The target is a DUF306 domain-containing protein from Verrucomicrobiota.

Target sequence: MKTLLPLLTCAALALSLTACQTTMPARQFAEPASGWQTKTGQLAYTDGRMSLIGEVLVRYSKGGDFELTFTKAGGITLLSIRQDANFAQAEGPLARGRWSGTTAEAPARLKGWFQLRDKIVNGRRMTSIRHDAGEQSFTLRF

Starting binder sequence: DDLSEAEAFFSRRFLARLRRFIRRRYGGVSPRRIRRVLREFLGLDPRFDRRFFEYAIERLLRQ

Backbone model:
């Protein structure tokens, strides 16, 4: 009877670990192709902790593929984003490492950043974009 | 917690780039120069981000 009890416990733990593991999407993004647009500009970012002004490089397709890189003077990247309609990846100090998943699952510190995609792609003729997400505020100028 | 946040923000790669930037801009790394970069470059405030400053100084002075 001792053998049966440990097996049930291990099975429960395994199911819990499997469930946690299956919430993380495994996704490879499309490589950039002809027709992608490139925009460079400045971003003023604020939240409850930081106030940053830097350069932004954006690449995107009409289909919704999106890349954003936020860089300070001296070529120091603070955030790199890759996303499409449903999935996103972010890396850098502003992401507190590397994160990937669906945009719906994004941590609070990244939600405002991922929301820039729709604003930029849908507003491709706009030279100035303002966006607020909770405490996060973004002012983009292309 | 604040230390955990500082460790996540100041990755090994980011610290290496900051160290190189400080050396290039100021000729060397010192606590005063580190604090200046954190305030002026990253917009951090030593009164509210004490753990970030403490961690970055410790890591950037340790070669």
């Amino acid at each position: 009877m001792k053998t049966l009890l440990p097996l049930l416990t291990c099975a429960a733990l395994a199911l819990s670990l499997t469930a946690c593991q299956t919430t993380m999407p495994a996704r490879q993004f499309a490589e950039p192709a002809s027709g992608w647009q490139t925009k460079t500009g400045q971003l003023a970012y604020t939240d409850g902790r930081m106030s940053l002004i830097g350069e932004v490089l954006v690449r995107y397709s009409k289909g919704g593929d999106f890349e954003l890189t936020f860089t300070k003077a001296g070529g120091i990247t603070l955030l790199s984003i890759r996303q499409d309609a449903n999935f996103a990846q972010a890396e850098g100090p502003l992401a507190r490492g590397r994160w990937s998943g669906t945009t719906a699952e994004a941590p609070a510190r990244l939600k405002g950043w991922f929301q820039l995609r729709d604003k930029i792609v849908n507003g491709r003729r706009m030279t100035s974009i303002r966006h607020d997400a909770g405490e996060q505020s973004f002012t983009l100028r292309f | 917690d604040d230390l955990s946040e500082a460790e996540a923000f100041f990755s090994r790669r980011f610290l290496a780039r900051l160290r190189r930037f400080i050396r290039r801009r100021y000729g060397g790394v010192s606590p005063r120069r580190i604090r200046r970069v954190l305030r002026e470059f990253l917009g951090l405030d030593p009164r509210f981000d004490r753990r970030f400053f403490e961690y970055a100084i410790e890591r950037l002075l340790r070669q």

Every structure and binding effect described here is a computer prediction, not a measurement.

## Trial 1

Problem: In the starting binder, our first incumbent, F14 in helix 2 rests on target I76, L78 and P93. F41 in helix 3 meets target K72 and I76, its backbone hydrogen-bonding to K72. How do F14Y and F41I look for binding?

Solution: Poor; predicted binding deteriorates sharply, and no reliable complex emerges. A tyrosine hydroxyl may be costly to bury, or isoleucine may cover too little surface.

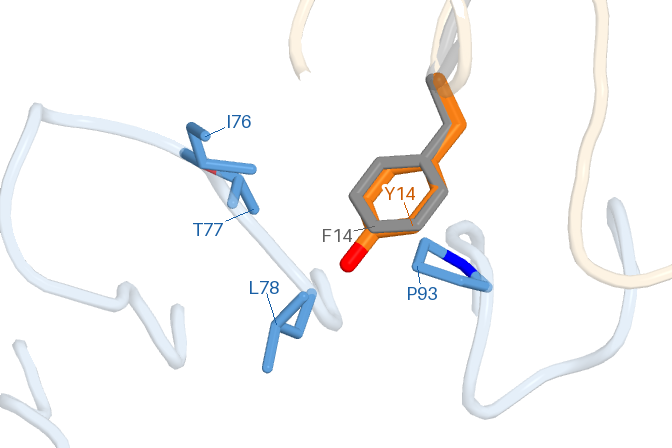
F14Y overlaid on the incumbent's pose near target I76, L78 and P93, with the old side chain gray, the new one orange and target residues blue. The close-ups each come from a single predicted structure, whose polar contacts are dashed; a bond that most other predictions lack is treated as absent in the text.

## Trial 2

Problem: Binder A8 touches target R96, L18 grazes target I76, and L42 leans on target L78. Is binding preserved, improved or reduced following A8E, L18F and L42F?

Solution: Greatly reduced, by prediction, with no dependable binding geometry. Glutamate could complement the arginine, but the added rings may crowd the interface or the binder's core.

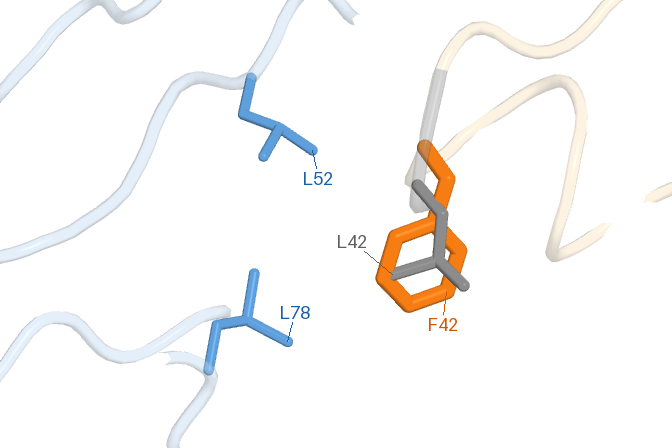
L42F overlaid on the incumbent's pose beside target L52 and L78.

## Trial 3

Problem: Binder F9 in helix 1 nestles against target M50, P93 and R96. L42 contacts target L78, and loop residue D49 forms a salt bridge with target R49. Do F9M, L42V and D49E leave binding increased, decreased or unchanged?

Solution: Predicted binding is much decreased, and the binder's placement is uncertain. Each edit conserves hydrophobicity or charge, suggesting that shape and reach matter too.

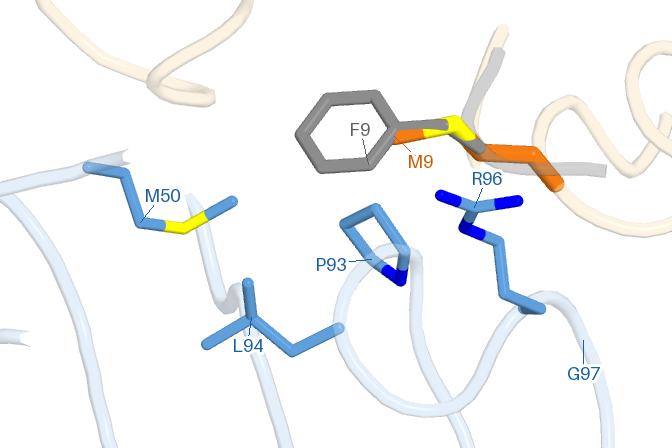
F9M beside target M50, P93, L94 and R96.

## Trial 4

Problem: Binder F9 covers target M50, P93 and R96, while F41 covers target K72 and I76. Where does F9K with F41A belong: stronger binder, weaker binder or no change?

Solution: A much weaker predicted binder, without a convincing docked structure. Putting charge on one nonpolar patch and uncovering another probably sacrifices hydrophobic burial.

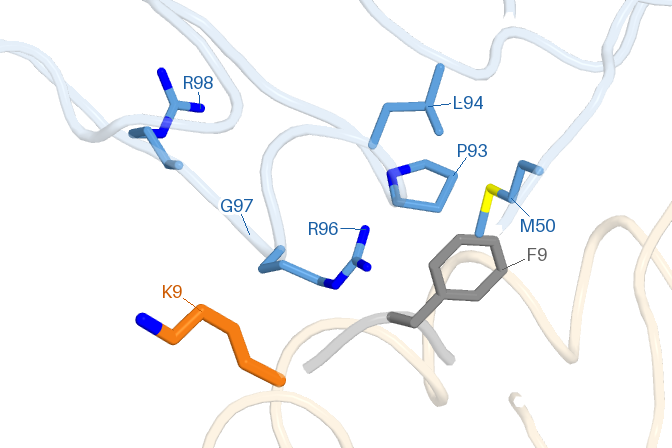
F9K superimposed on the incumbent's pose near target M50, P93 and R96.

## Trial 5

Problem: Binder E5 forms salt bridges with target R96 and R109. Binder A8, L42 and F52 touch target R96, L78 and R49, respectively. How do E5L, A8R, L42F and F52V look for binding?

Solution: Poor; modelled binding falls steeply, and the new contacts are unresolved. Helix 1 loses an acid and gains a base beside target arginines, so repulsion may contribute.

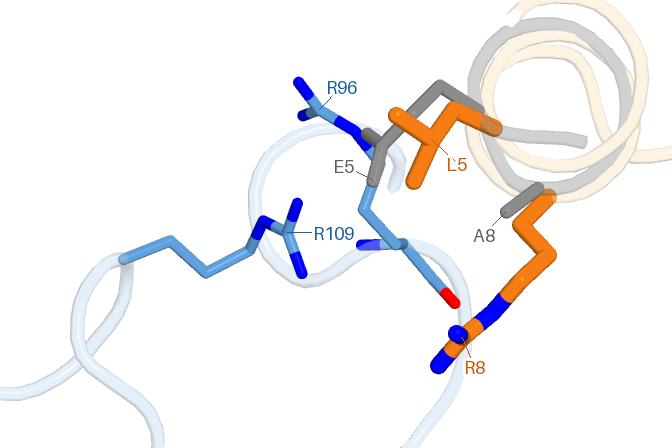
E5L and A8R overlaid on the incumbent's pose near target R96 and R109.

## Trial 6

Problem: Binder E5 pairs with target R96 and R109, and F52 in helix 4 lies against target R49. Do E5R and F52E preserve, improve or reduce binding?

Solution: They greatly reduce predicted binding, leaving no trustworthy pose. Reversing E5's charge probably turns attraction into repulsion, while glutamate may be a poor substitute for a ring lying against arginine.

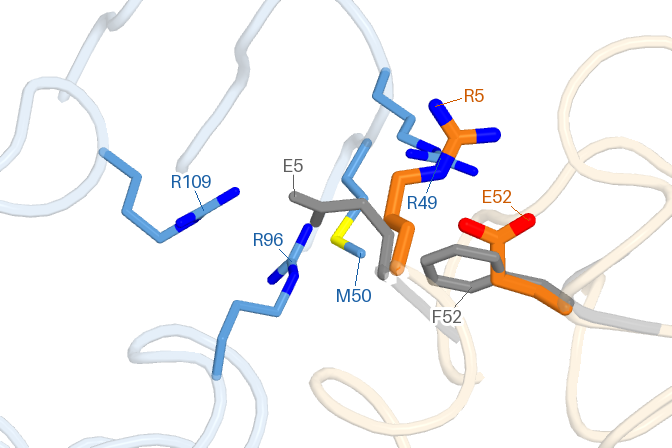
E5R and F52E superimposed on the incumbent's pose near target R49, R96 and R109.

## Trial 7

Problem: Binder E5 pairs with target arginines, F14 and F41 share target I76, and loop residue G43 brushes target R49 through L52. Is binding increased, decreased or unchanged by E5R, F14Y, F41L and G43D?

Solution: Sharply decreased in the prediction, with no reliable contacts to explain why. E5R and F14Y both recur from earlier setbacks, though neither is tested alone.

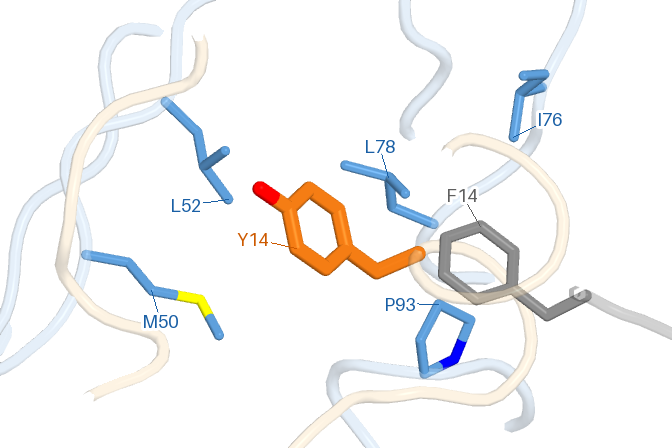
F14Y overlaid on the incumbent's pose among target M50, L52, I76, L78 and P93.

## Trial 8

Problem: Binder F21 in helix 2 lies over target G74 and I76, and F41 meets target K72 and I76. Do F21H and F41H give a stronger binder, a weaker binder or no change?

Solution: A far weaker binder is predicted, its position unsettled. Histidine keeps a ring but is smaller and more polar, which may suit target I76 poorly.

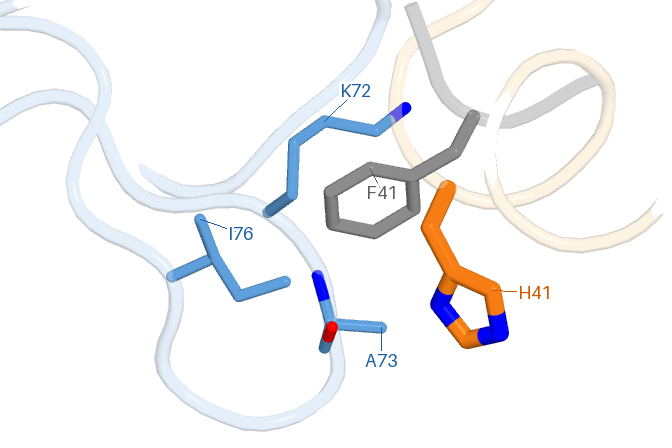
F41H beside target K72, A73 and I76.

## Trial 9

Problem: The starting binder is still the incumbent. Its F21 touches target G74 and I76, D49 pairs with target R49, and I57 in helix 4 has no lasting target contact. How do F21E, D49S and I57V look for binding?

Solution: Promising: predicted binding improves greatly, and all three edits enter the incumbent. E21 still touches target I76, S49 meets target R49 without the salt bridge, and V57 stays off the interface. Elsewhere, binder D2 pairs with target R49, F9 reaches target L94, and R17 hydrogen-bonds to the backbone of target G75. The binder may seat better overall, though no single edit can take the credit.

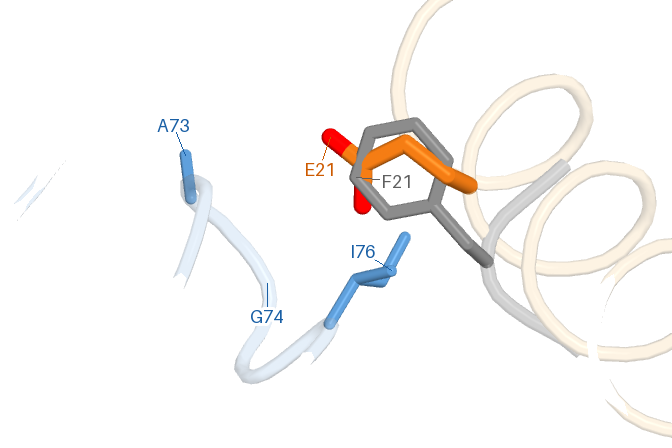
F21E beside target A73, G74 and I76.

## Trial 10

Problem: Binder F14 spans target I76, L78 and P93, E21 touches target I76, and L42 now rests on target L52. Is binding preserved, improved or reduced following F14I, E21I and L42F?

Solution: Much reduced, by prediction. I21 retains target I76, and F42 adds target L78 and a backbone hydrogen bond with target S51. However, I14 keeps only target P93, while binder E5 loses target R109 and F9 loses target R96. These losses apparently outweigh the gains.

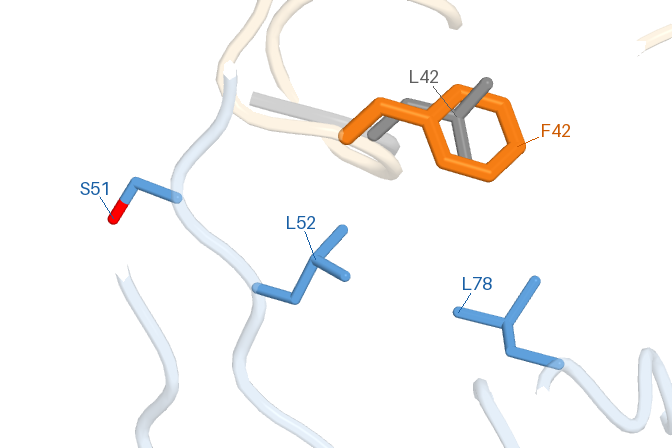
L42F beside target S51, L52 and L78.

## Trial 11

Problem: Binder A8 touches target R96, and S49 touches target R49. Binder R17 lies along target I76 and hydrogen-bonds to target G75. Do A8L, R17A and S49D leave binding increased, decreased or unchanged?

Solution: Predicted binding is about unchanged, so the incumbent stays. L8 and A17 keep the same packing partners, the G75 bond disappears, and D49 forms a salt bridge with target R49. The effects may be small or may cancel.

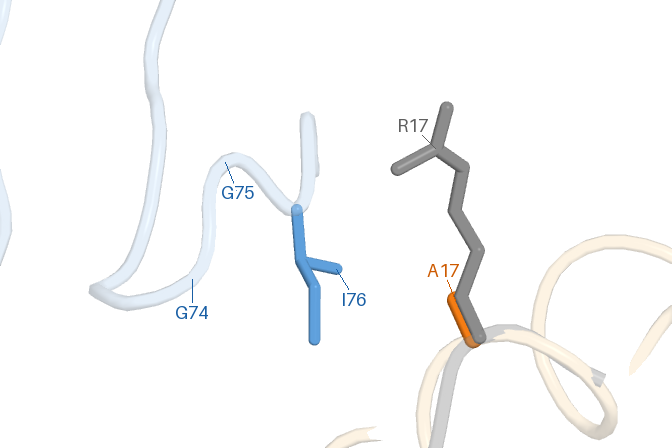
R17A beside target G74, G75 and I76.

## Trial 12

Problem: Binder F14 covers target I76, L78 and P93, and F41 covers target K72, A73 and I76. G43 now shares a backbone hydrogen bond with target S51. Which bin fits F14M, F41Y and G43M: stronger binder, weaker binder or no change?

Solution: A much weaker predicted binder, with no credible docking arrangement. Glycine may let the loop approach the target strand in a way larger residues cannot, though both phenylalanine edits are also suspects.

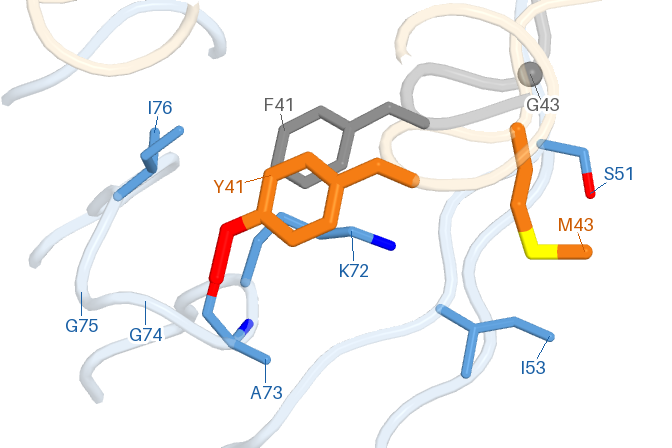
F41Y and G43M near target S51, K72, A73 and I76.

## Trial 13

Problem: Binder F9 and F14 share target P93, F41 sits against target K72, A73 and I76, and G43 bonds to target S51. How do F9R, F14Q, F41M and G43E look for binding?

Solution: Poor; computed binding deteriorates greatly, and the complex is ill-defined. Polar replacements for F9 and F14 probably undo hydrophobic packing, and losing glycine may strain the loop.

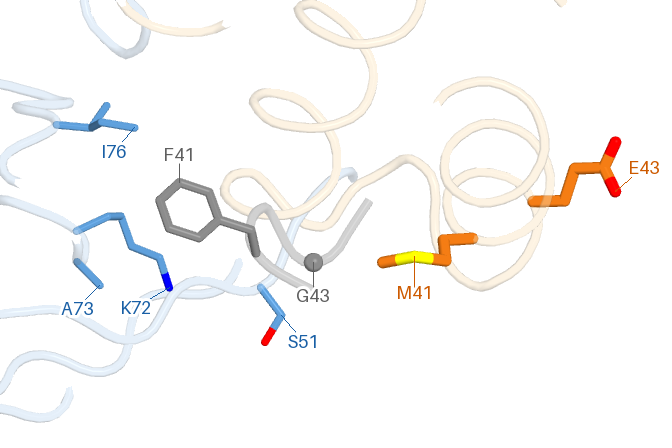
F41M and G43E overlaid on the incumbent's pose near target S51, K72, A73 and I76.

## Trial 14

Problem: Binder D2 in helix 1 forms a salt bridge with target R49, while E58 in helix 4 has no persistent target partner. Is binding preserved, improved or reduced following D2E and E58R?

Solution: Improved in the prediction, and both edits join the incumbent. E2 only grazes target R49, binder L44 now packs against that arginine, and R58 remains off the interface. These contacts do not clearly explain the gain.

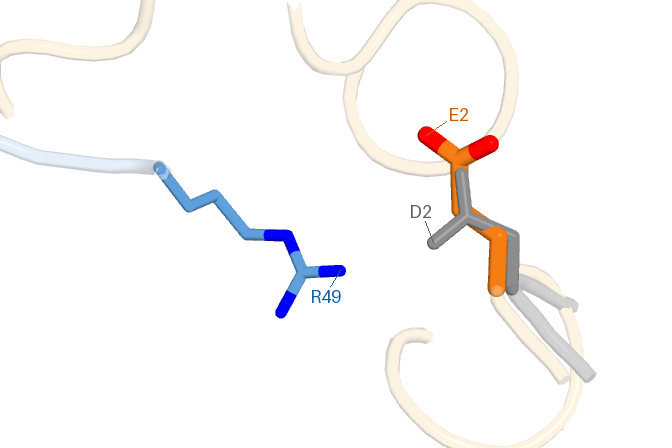
D2E beside target R49.

## Trial 15

Problem: Binder R17 lies against target I76, loop residue F48 skims target G48, and binder R13 and I34 lack steady target contacts. Is binding increased, decreased or unchanged by R13D, R17K, I34V and F48K?

Solution: Predicted binding is increased, and all four edits carry forward. K17 retains target I76, and the other contacts are similarly unchanged, leaving the gain unexplained. One possibility is that lysine suits position 48 better than a ring with little target surface to cover.

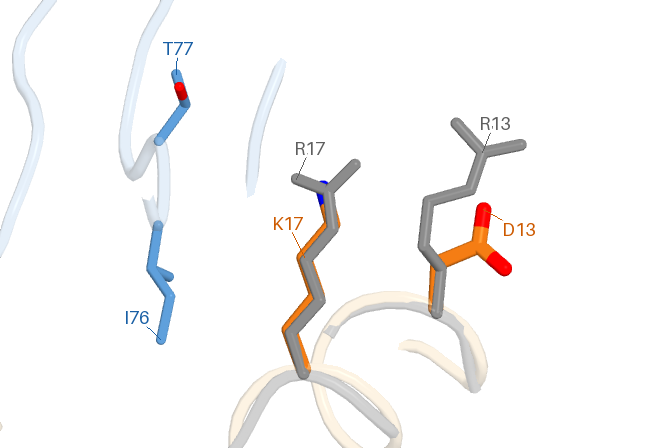
R17K and R13D shown with target I76 and T77.

## Trial 16

Problem: Binder F14 rests on target I76, L78 and P93, and S49 now hydrogen-bonds to target R49. Do F14W and S49D make a stronger binder, a weaker binder or no change?

Solution: A far weaker binder, as modelled. W14 keeps its partners and adds a hydrogen bond to the backbone of target T77, while D49 pairs with target R49. Yet binder K17 loses target I76, and L44 loses target R49. The larger ring may displace neighbouring contacts, though S49D could contribute.

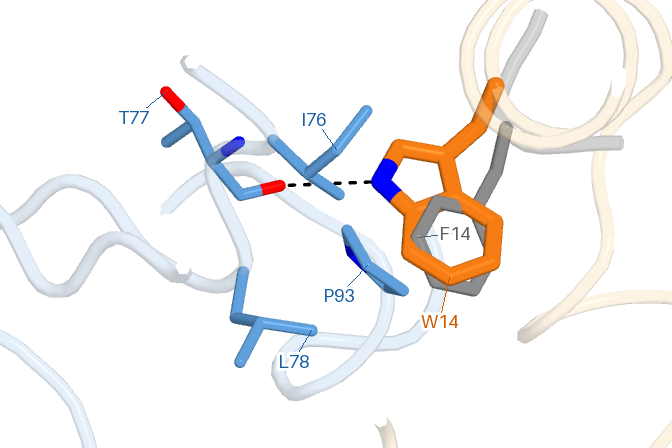
F14W beside target I76, T77, L78 and P93.

## Trial 17

Problem: Binder S49 hydrogen-bonds to target R49, and F52 covers target R49 and M50. How do S49D and F52V look for binding?

Solution: Poor; predicted binding deteriorates. Binder D49 and E2 both form salt bridges with target R49, but V52 scarcely reaches it and loses target M50. Since S49D also appears in a neutral trial, lost ring packing is a plausible cause.

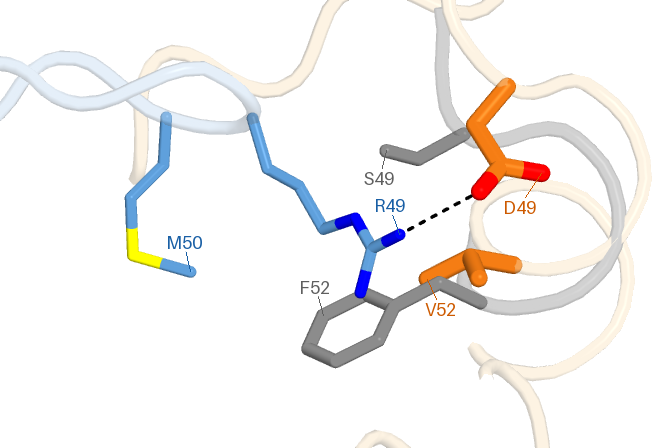
S49D and F52V beside target R49 and M50.

## Trial 18

Problem: Binder E2 brushes target R49, S49 hydrogen-bonds to it, and F9 contacts target M50, P93, L94 and R96. Do E2G, F9I and S49A preserve, improve or reduce binding?

Solution: They reduce predicted binding. I9 loses target L94 and R96, A49 loses the hydrogen bond, and G2 remains marginal. Binder E5 gains contacts with target R49 and R96, apparently too little to replace the ring and hydroxyl.

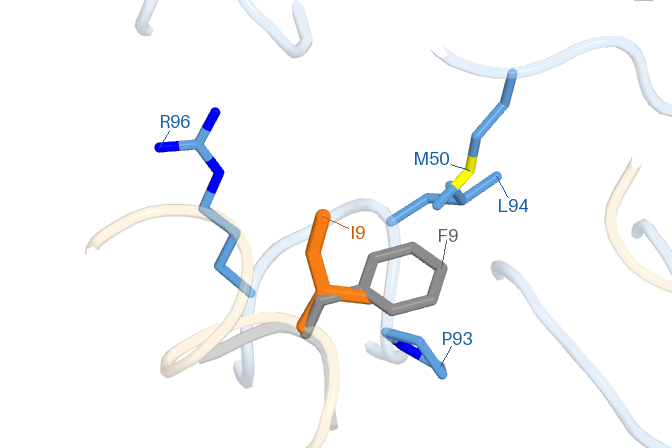
F9I beside target M50, P93, L94 and R96.

## Trial 19

Problem: Binder F9 meets target M50, P93, L94 and R96, and R25 grazes target A73. F41 covers target K72, A73 and I76, and F52 covers target R49 and M50. Do F9L, R25T, F41L and F52Y leave binding increased, decreased or unchanged?

Solution: Greatly decreased, by prediction. L9 loses target L94 and R96, L41 keeps only target K72, Y52 loses target M50, and T25 makes no stable contact. Binder E5 also loses its salt bridge with target R96, although it and E2 now pair with target R49. Leucine seems unable to span the surfaces that phenylalanine covers.

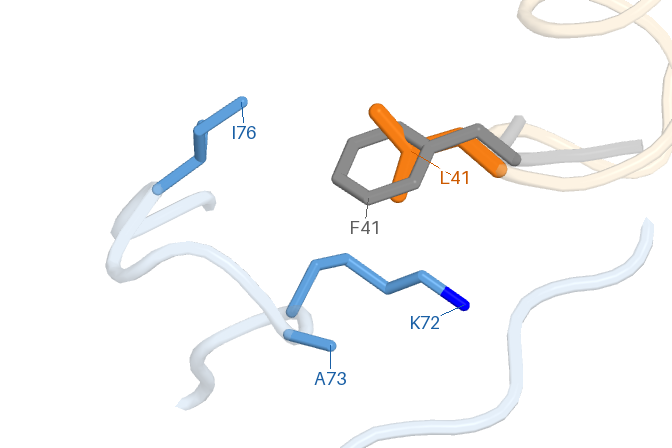
F41L beside target K72, A73 and I76.

## The design and its lessons

The best design is the incumbent from trial 15, predicted to bind far better than the start. It carries D2E, R13D, R17K, F21E, I34V, F48K, D49S, I57V and E58R.

Final binder sequence: DELSEAEAFFSRDFLAKLRREIRRRYGGVSPRRVRRVLREFLGLDPRKSRRFFEYAVRRLLRQ

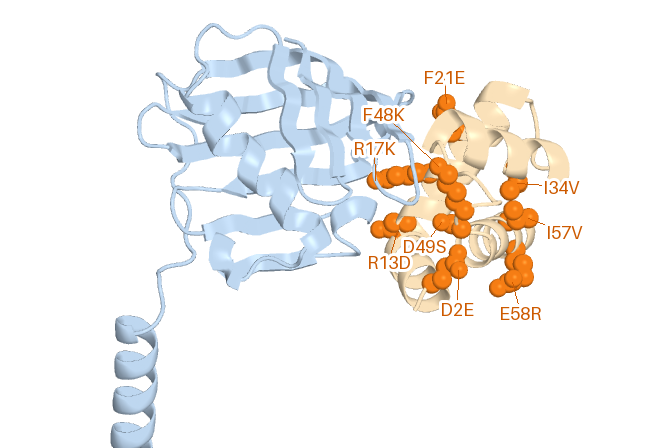
The whole final complex, with the target pale blue, the binder pale orange and side chains that differ from the start as orange spheres.

The predictions favor an interface carried by binder phenylalanines: F9 on target M50, P93, L94 and R96; F14 on target I76, L78 and P93; F41 on target K72, A73 and I76; and F52 on target R49 and M50. Every trial that replaces one fares worse, although edits always come in groups, so individual roles are inferred.

Around these rings, the predictions favor an acid at binder position 5 facing target R96, leucines at 42 and 44 against target L52 and M50, and glycine at 43 for backbone pairing with target S51. Serine at binder position 49 offers target R49 a hydrogen bond, while positions 17 and 21 accept charged side chains beside target I76.

The changes to avoid are shrinking, enlarging or adding polarity to the four rings, replacing the loop glycine, and pointing positive charge at target R96. Predicted gains come from edits at the rim and away from the interface, whereas extra salt bridges and hydrogen bonds do not rescue designs that disturb the central packing.